# Antibody variants against 40S ribosomal protein S12

The target was 40S ribosomal protein S12 from Endopterygota.

Target sequence: MSDVETDDAPAPTPAPAPVSGGPMDVNQALQEVLKKALIHDGVVHGLHEAAKALDKRQAVLCVLAENCDEPRYKQLVQALCAEHQIDLIKVDNNKKLGEWSGLCKIDSTGKARKVVGSSCVVIKDFGEESPALDVLKEYLKNNK

Starting antibody Fv, numbered sequentially along each chain: VH: QITLKESGPTLVKPTQTLTLTCTFSGFSDDDGIFLDSWIRQPPGKALEWLASIHSPAFIQYNPSLKSRLTVTKDTSKNQVVLTMTNMDPVDTATYYCARLGVNYIAYWGQGTLVTVSS VL: DIQMTQSPSSLSTSVGDRVTITCRASQDIKYYLAWYQQKPGKAPKLLIYDATKLQSGVASRFSGSGSGTDFTFTISSLQPEDVATYFCQQGPSESLTFGQGTKLEIK

Folding the sequences together gives this model.
Amino acid sequence: MSDVETDDAPAPTPAPAPVSGGPMDVNQALQEVLKKALIHDGVVHGLHEAAKALDKRQAVLCVLAENCDEPRYKQLVQALCAEHQIDLIKVDNNKKLGEWSGLCKIDSTGKARKVVGSSCVVIKDFGEESPALDVLKEYLKNNK
Amino acid sequence: QITLKESGPTLVKPTQTLTLTCTFSGFSDDDGIFLDSWIRQPPGKALEWLASIHSPAFIQYNPSLKSRLTVTKDTSKNQVVLTMTNMDPVDTATYYCARLGVNYIAYWGQGTLVTVSS
Amino acid sequence: DIQMTQSPSSLSTSVGDRVTITCRASQDIKYYLAWYQQKPGKAPKLLIYDATKLQSGVASRFSGSGSGTDFTFTISSLQPEDVATYFCQQGPSESLTFGQGTKLEIK
Repeated sequence: MSDVETDDAPAPTPAPAPVSGGPMDVNQALQEVLKKALIHDGVVHGLHEAAKALDKRQAVLCVLAENCDEPRYKQLVQALCAEHQIDLIKVDNNKKLGEWSGLCKIDSTGKARKVVGSSCVVIKDFGEESPALDVLKEYLKNNK
Repeated sequence: QITLKESGPTLVKPTQTLTLTCTFSGFSDDDGIFLDSWIRQPPGKALEWLASIHSPAFIQYNPSLKSRLTVTKDTSKNQVVLTMTNMDPVDTATYYCARLGVNYIAYWGQGTLVTVSS
Repeated sequence: DIQMTQSPSSLSTSVGDRVTITCRASQDIKYYLAWYQQKPGKAPKLLIYDATKLQSGVASRFSGSGSGTDFTFTISSLQPEDVATYFCQQGPSESLTFGQGTKLEIK
């Protein structure tokens, strides 16, 4: 099993090819999209700040952690996404979402350290176009 | 200047429907997310949350009172309206409108005492 | 619903004394707790939110601590204008619930 999964290539697992059942490329695309948006200063972290951006119609994508333990905020974020027709992607873990959206330090070996969890992240601006963004947009189009 | 003001009847007979209006002003989009809320306080008793509204897509009611409550919001008039059906003397209380910052109440109106009696 | 049990129900002490009021939640509410001051005939005023954070314009003698189910509100040095009823409130659950209050008086 290879430890090198740093590009858009599918993981070595037998992931299904169909969009409805093809999760690995989408997760890699989301990570790259978040990375590029963060570099462009287009990412907002935290339920309160995310809800503000959603309410002001400044968001182009919302990412919500399934393990969020703030039920009223979670319900508000979901309702705002539906009301303003903002795409919503759910991830299973707030620690992963924090890492993917830059709430961590990178050590000299390239590994994430001091990861801070985030239950919700909003993208206001994707930044540069990329193949990862194209994959993500196609996924969102087909799974709406 | 931020203000919230309750208006409506101060005396209601049992079984009647209470309608209260909250008029708010002085808020801006930069003040954050608020849920326009109604809270009541019977004389000498604890506060009781009734309902909150952000938009027609996000409304929450106290589950124990849900069948009697309706809250609506008219953003063009800066008003939030509470309707409570089948009033009873135990519903005698001071009724507050408030702005809830999702988990806590940041702004309170002055309150209006509503007495329910024959 | 989450029940909020507040103690004591009343408290009488002297100007300059340290005042401590406690609030216990029936379930874990993390830090999602607020403290309010209510003077007779007035609307409540928010003092502390998220268990420990002081609301803008509130005097620094007021503080909050705790997490989970046990919370404490403190006035470091009681002033005459602090005569009021104080109560806690939990927010993150399906409904907001309030403690029944602590009436604070000066001897």

All structures and binding outcomes described here were predicted by computation, not measured.

## 1. Heavy F58A

Heavy F58, in CDR-H2, lay against target helix residues Q75, L76 and A79. Its replacement with alanine was predicted to be neutral, and the starting design remained the incumbent. Alanine only grazed target L76 and A79, which suggested that the aromatic ring had contributed little on balance.

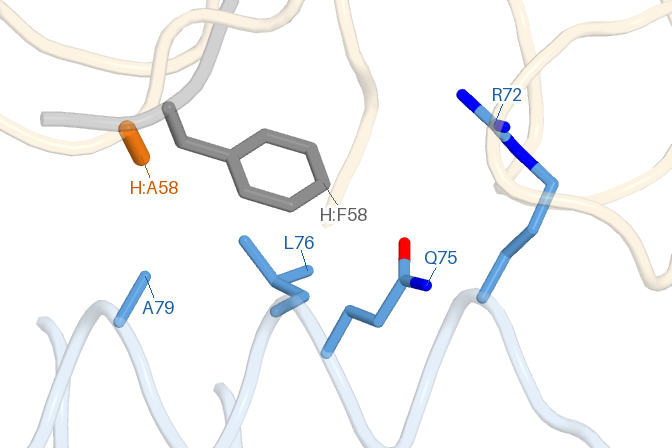
Heavy F58A beside target R72, Q75, L76 and A79, with the old side chain gray, the new one orange and target residues blue. In every panel, a dashed line is a polar contact in that particular model; the discussion ignores those that don't recur across predictions.

## 2. Heavy V102Y

Tyrosine replaced heavy V102, a CDR-H3 residue resting on target R72 and Y73. Predicted binding was essentially unchanged, and valine stayed. Tyrosine packed against target H48 and Y73 and made a backbone hydrogen bond to the latter. Heavy L100 met target R72, but heavy N103 lost its hydrogen bond to target E70, so gains and losses may have cancelled.

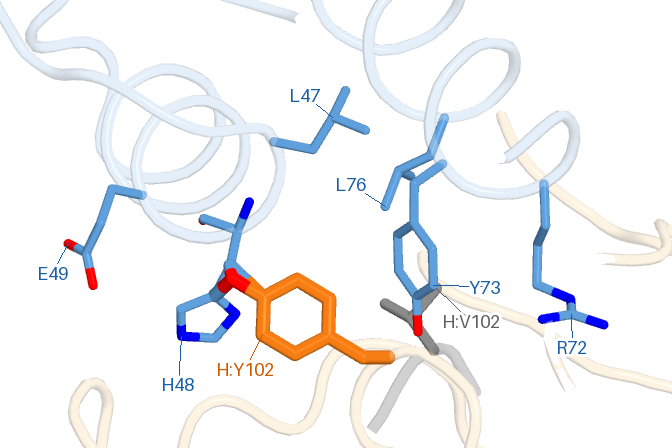
Heavy V102Y among target residues including H48, R72 and Y73.

## 3. Light Y32L

In CDR-L1, light Y32 packed against target loop residue E70 and hydrogen-bonded to it. Leucine here was predicted to strengthen binding, and this variant became the incumbent.

Leucine only brushed target D69 and E70, and light K30 lost its salt bridge to target D69. However, light P92 now packed against target P71, and light E94 gained a backbone hydrogen bond to target R72. The smaller side chain may have let CDR-L3 settle against the start of that helix.

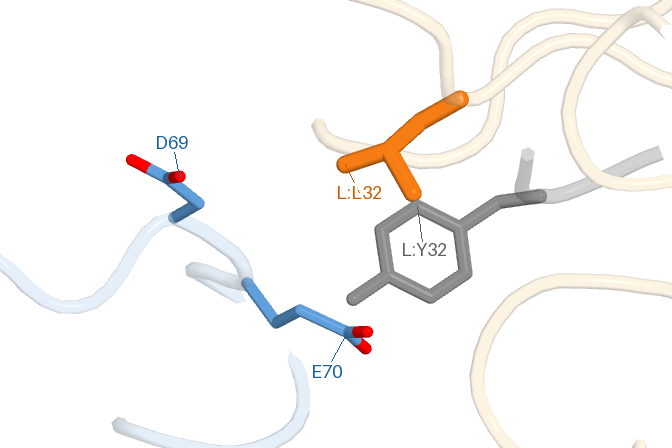
Light Y32L beside target D69 and E70.

## 4. Heavy D30R

This round reversed the charge of heavy D30, the CDR-H1 residue salt-bridged to target K56. The replacement was predicted to be deleterious and was dropped. Arginine found no stable partner, although heavy L35 and light G91 gained contacts with target R72. Placing a positive charge near the lysine probably turned attraction into repulsion.

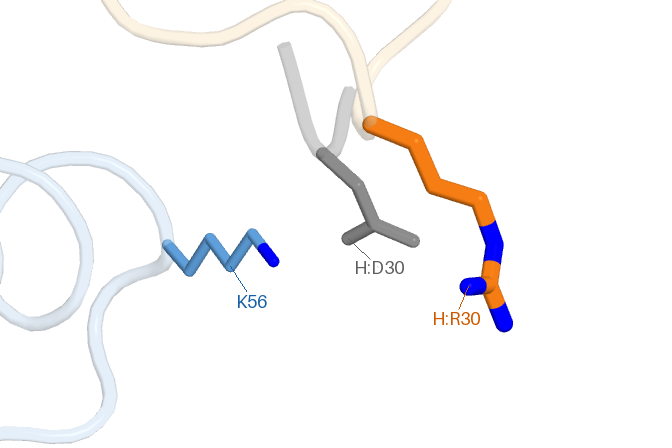
Heavy D30R near target K56.

## 5. Heavy L35K

Lysine took the place of heavy L35, a CDR-H1 residue in marginal contact with target R72. It was predicted to weaken binding severely, so leucine was retained. The complex could not be modelled reliably, leaving no contacts to interpret. Burying a positive charge near the target arginine was one plausible cost.

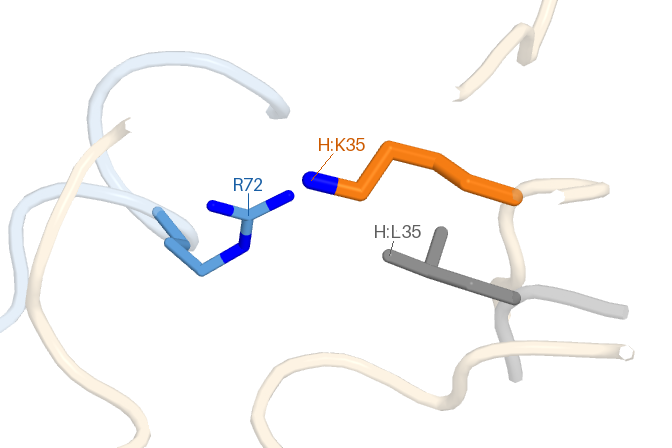
Heavy L35K near target R72.

## 6. Light L96V

Light L96 in CDR-L3, which leaned on target R72, was shortened to valine. The prediction was neutral, and the incumbent stood. Valine scarcely reached the arginine, while light Y31 gained a hydrogen bond to target E70 that perhaps offset the looser packing.

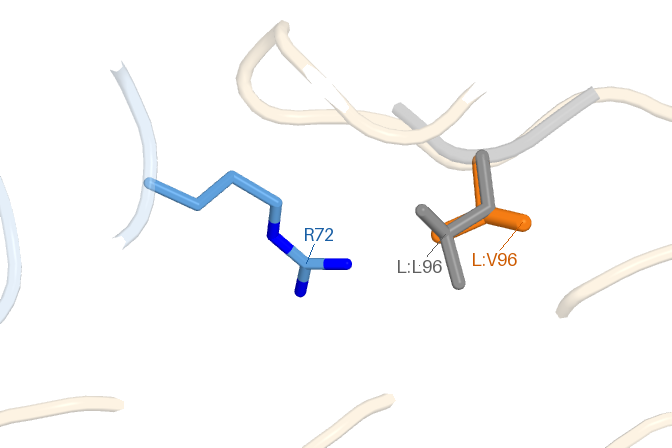
Light L96V beside target R72.

## 7. Heavy H54I

Heavy H54 in CDR-H2 hydrogen-bonded to target D55 and packed against target L76. Isoleucine was predicted to be strongly deleterious and was rejected. No dependable arrangement of the complex emerged, so the cause remained uncertain. A branched hydrocarbon could not have supplied histidine's hydrogen bond and may have left the target carboxylate poorly satisfied.

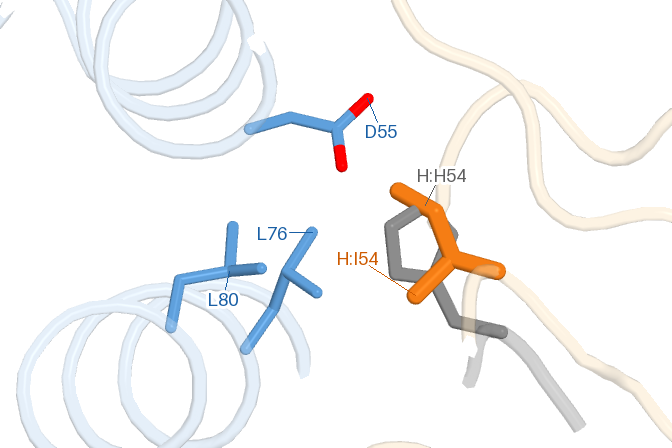
Heavy H54I with target D55, L76 and L80.

## 8. Light P92Y

Light P92, the CDR-L3 residue lying against target P71, was exchanged for tyrosine. This replacement was predicted to strengthen binding greatly and joined light Y32L in the incumbent.

Tyrosine kept the contact with target P71. Light Y31 gained packing and a hydrogen bond with target E70, and heavy D30 gained a backbone hydrogen bond to target K52, while heavy H54 lost its packing against target L76. Aromatic rings often stack well on proline, and removing the antibody's own proline may also have relaxed the loop. This round could not separate the two effects.

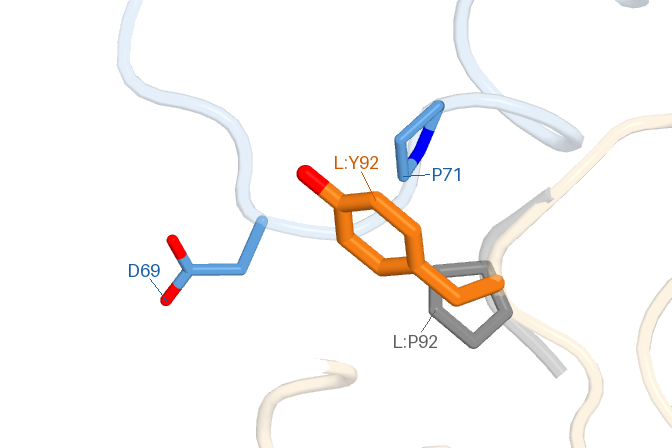
Light P92Y with target D69 and P71.

## 9. Light K30R

Arginine replaced light K30, which touched target D69 from CDR-L1. The effect was predicted to be neutral, and lysine was kept. Arginine added a salt bridge to that aspartate, while the backbone bond between heavy D30 and target K52 disappeared. Competition from water may have limited the new bridge's value.

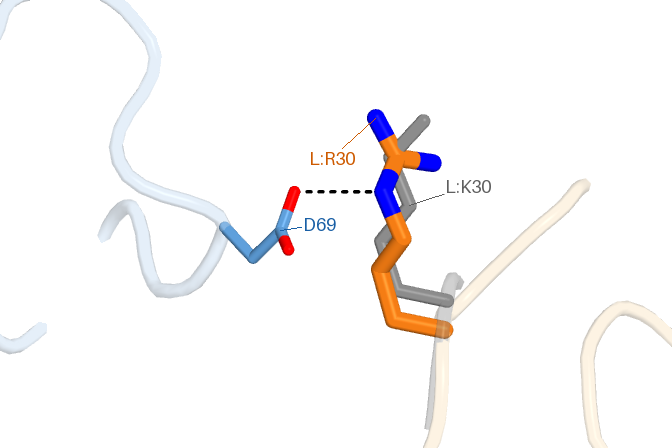
Light K30R beside target D69.

## 10. Heavy I33T

Heavy I33 in CDR-H1 nestled among target A51, K52, D55 and L76. Threonine left predicted binding about the same and was not adopted. It retained packing against target A51 and hydrogen-bonded to target D55, while heavy L35 and H54 covered target L76. These contacts perhaps compensated for the smaller side chain and the loss of heavy D30's backbone bond.

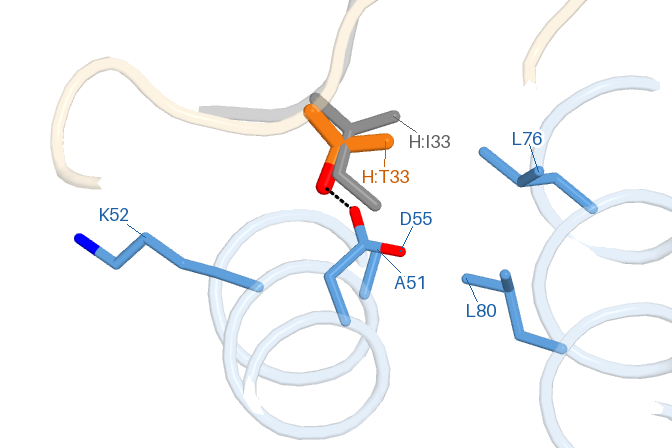
Heavy I33T among target A51, K52, D55, L76 and L80.

## 11. Heavy V102Q

Heavy V102 packed against target R72 and Y73 and by now also made a backbone hydrogen bond to that arginine. Glutamine was predicted to weaken binding sharply and was discarded. It kept this bond and the contact with target Y73, but packing against target R72 was lost, as was heavy D30's backbone bond. Since tyrosine had been tolerated in the starting design, the position probably needed a substantial nonpolar surface, which glutamine lacked.

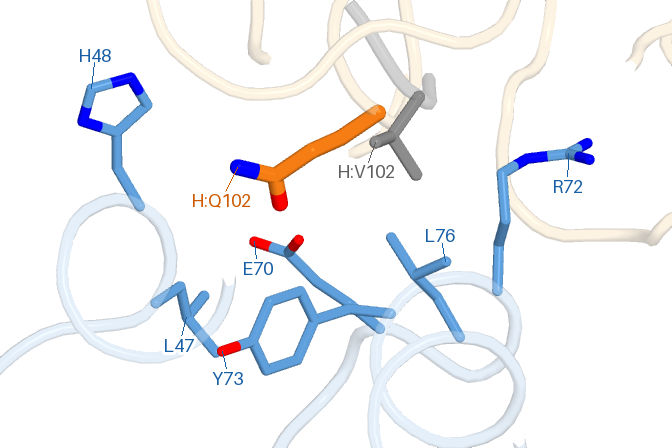
Heavy V102Q among target residues including H48, E70, R72 and Y73.

## 12. Heavy I33L

Heavy I33, still against target A51, K52, D55 and L76, was changed to its isomer leucine. With a neutral prediction, the incumbent held. Leucine kept all those contacts except target K52, which apparently sufficed. Heavy D30 lost both its backbone bond and its salt bridge, and light S93 lost its backbone bond to target R72. Tolerance of the missing bridge hinted that round 4's penalty came mainly from introducing arginine.

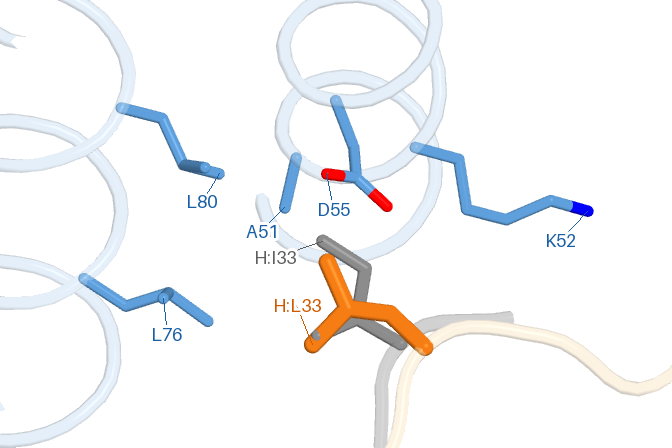
Heavy I33L among target A51, K52, D55, L76 and L80.

## 13. Light G91I

Isoleucine was introduced at light G91, a CDR-L3 residue that only skimmed target R72. The replacement was predicted to be highly deleterious, and glycine stayed. Contact at this position remained slight, while heavy V102 and light S93 lost their backbone bonds to target R72. Heavy H54 took over from heavy I33 against target L76. Added bulk or reduced backbone freedom probably distorted the loops around the arginine.

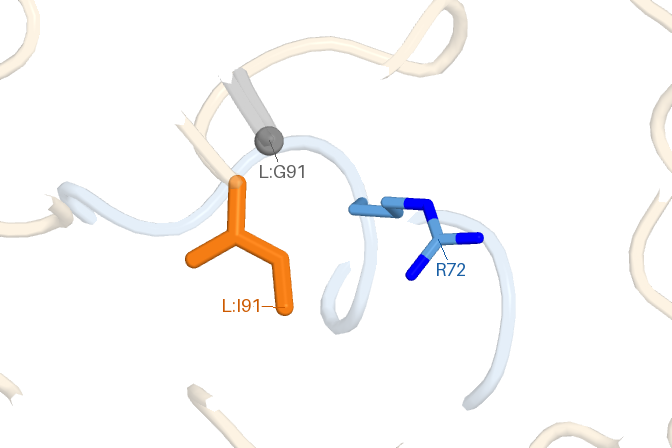
Light G91I near target R72.

## 14. Heavy P56E

Heavy P56 in CDR-H2 had no persistent contact with the target. Glutamate there was predicted to be neutral and was not carried forward. It also found no partner, probably lying too far away to matter, although the backbone bonds from heavy D30 and light S93 to the target lapsed.

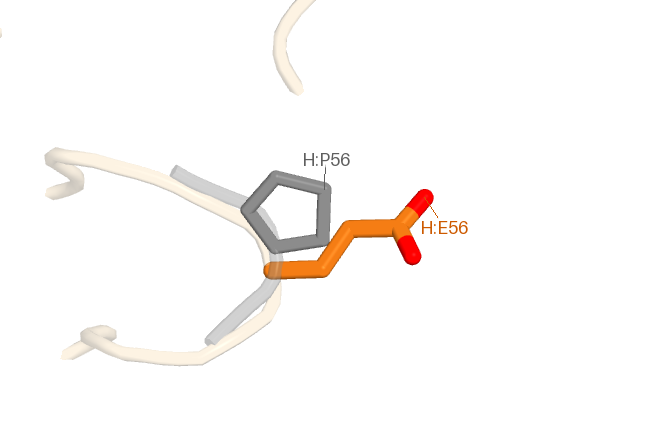
Heavy P56E, with no target residue close enough to be drawn.

## 15. Light K30S

Light K30, resting against target D69, was shortened to serine. Predicted binding hardly moved, leaving the incumbent in place. Serine hydrogen-bonded to the aspartate, and heavy D30 again lost its backbone bond. The similar showing of lysine, arginine and serine suggested that positive charge was optional here.

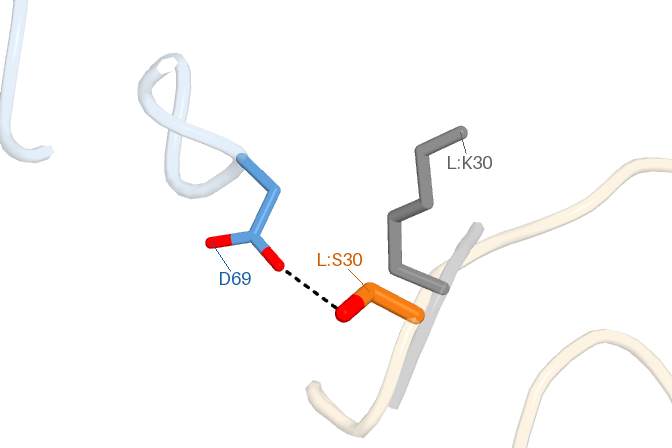
Light K30S beside target D69.

## 16. Light Y31V

Valine replaced light Y31, which gave target E70 both packing and a hydrogen bond from CDR-L1. This was predicted to be neutral, and tyrosine remained. Valine made no lasting contact, while heavy H54 regained its packing against target L76. Either that compensated, or the tyrosine's contacts had been worth little.

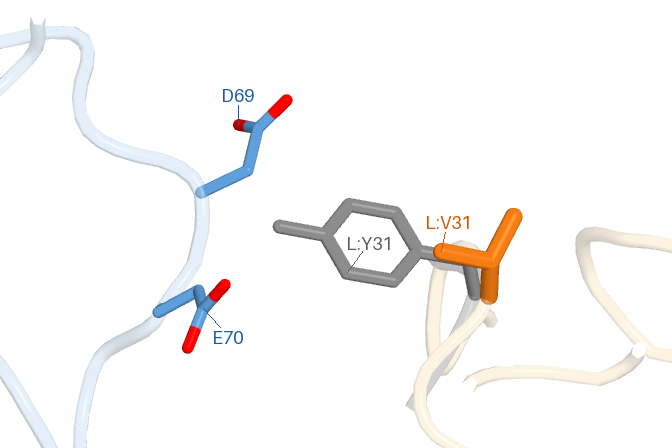
Light Y31V near target D69 and E70.

## 17. Heavy S55T

Heavy S55 in CDR-H2, hydrogen-bonded to target E83, became threonine. The replacement was predicted neither to strengthen nor to weaken binding appreciably, and serine was kept. Threonine added packing against the glutamate, while heavy D30 lost its backbone bond. The hydrogen bond to target E83 survived, so the shared hydroxyl probably explained the tolerance.

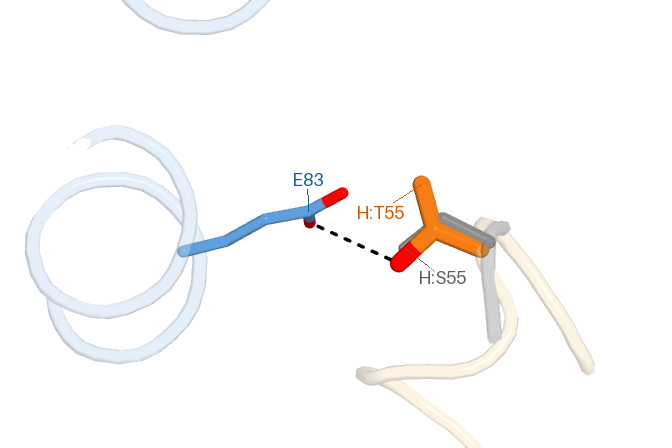
Heavy S55T beside target E83.

## The final design and what the target favored

The best design carried light Y32L/P92Y. It had a confidently modelled interface and was predicted to bind far more strongly than the start.

Final sequence: VH: QITLKESGPTLVKPTQTLTLTCTFSGFSDDDGIFLDSWIRQPPGKALEWLASIHSPAFIQYNPSLKSRLTVTKDTSKNQVVLTMTNMDPVDTATYYCARLGVNYIAYWGQGTLVTVSS VL: DIQMTQSPSSLSTSVGDRVTITCRASQDIKYLLAWYQQKPGKAPKLLIYDATKLQSGVASRFSGSGSGTDFTFTISSLQPEDVATYFCQQGYSESLTFGQGTKLEIK

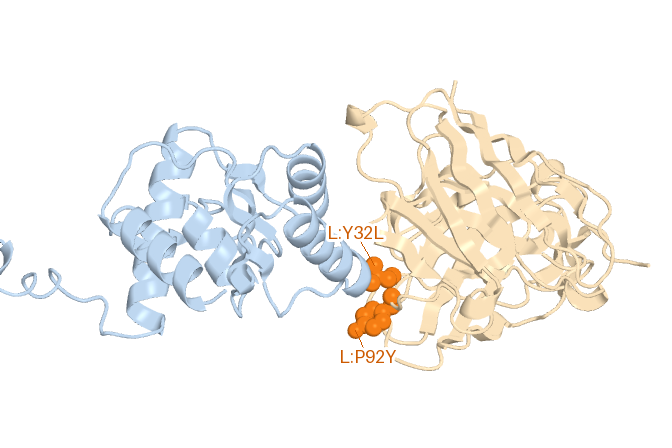
The final complex, with the target pale blue, the antibody pale orange and the side chains of light Y32L/P92Y as orange spheres.

Around target D69 to Y73, the predictions favored tyrosine at light 92 against target P71, and leucine over tyrosine at light 32 beside target E70. Target R72 was held by heavy Q60 and V102 and light S93, E94 and L96, largely through backbone hydrogen bonds and packing. Near it, the predictions favored glycine at light 91, leucine at heavy 35 and a hydrophobic or aromatic side chain at heavy 102.

Elsewhere along the target helices, they favored histidine at heavy 54 facing target D55 and aspartate over arginine at heavy 30 near target K56. Either serine or threonine served at heavy 55 beside target E83. Heavy 33, 56 and 58 and light 30, 31 and 96 also tolerated the replacements tried.

The predictions disfavored positive charge at heavy 30 or 35, an aliphatic substitute for heavy H54, a polar amide at heavy 102 and branched bulk at light 91. Heavy L35 and light G91 made little contact with the target yet were among the most sensitive positions, so sparse contact was a poor guide to which residues could be freely replaced.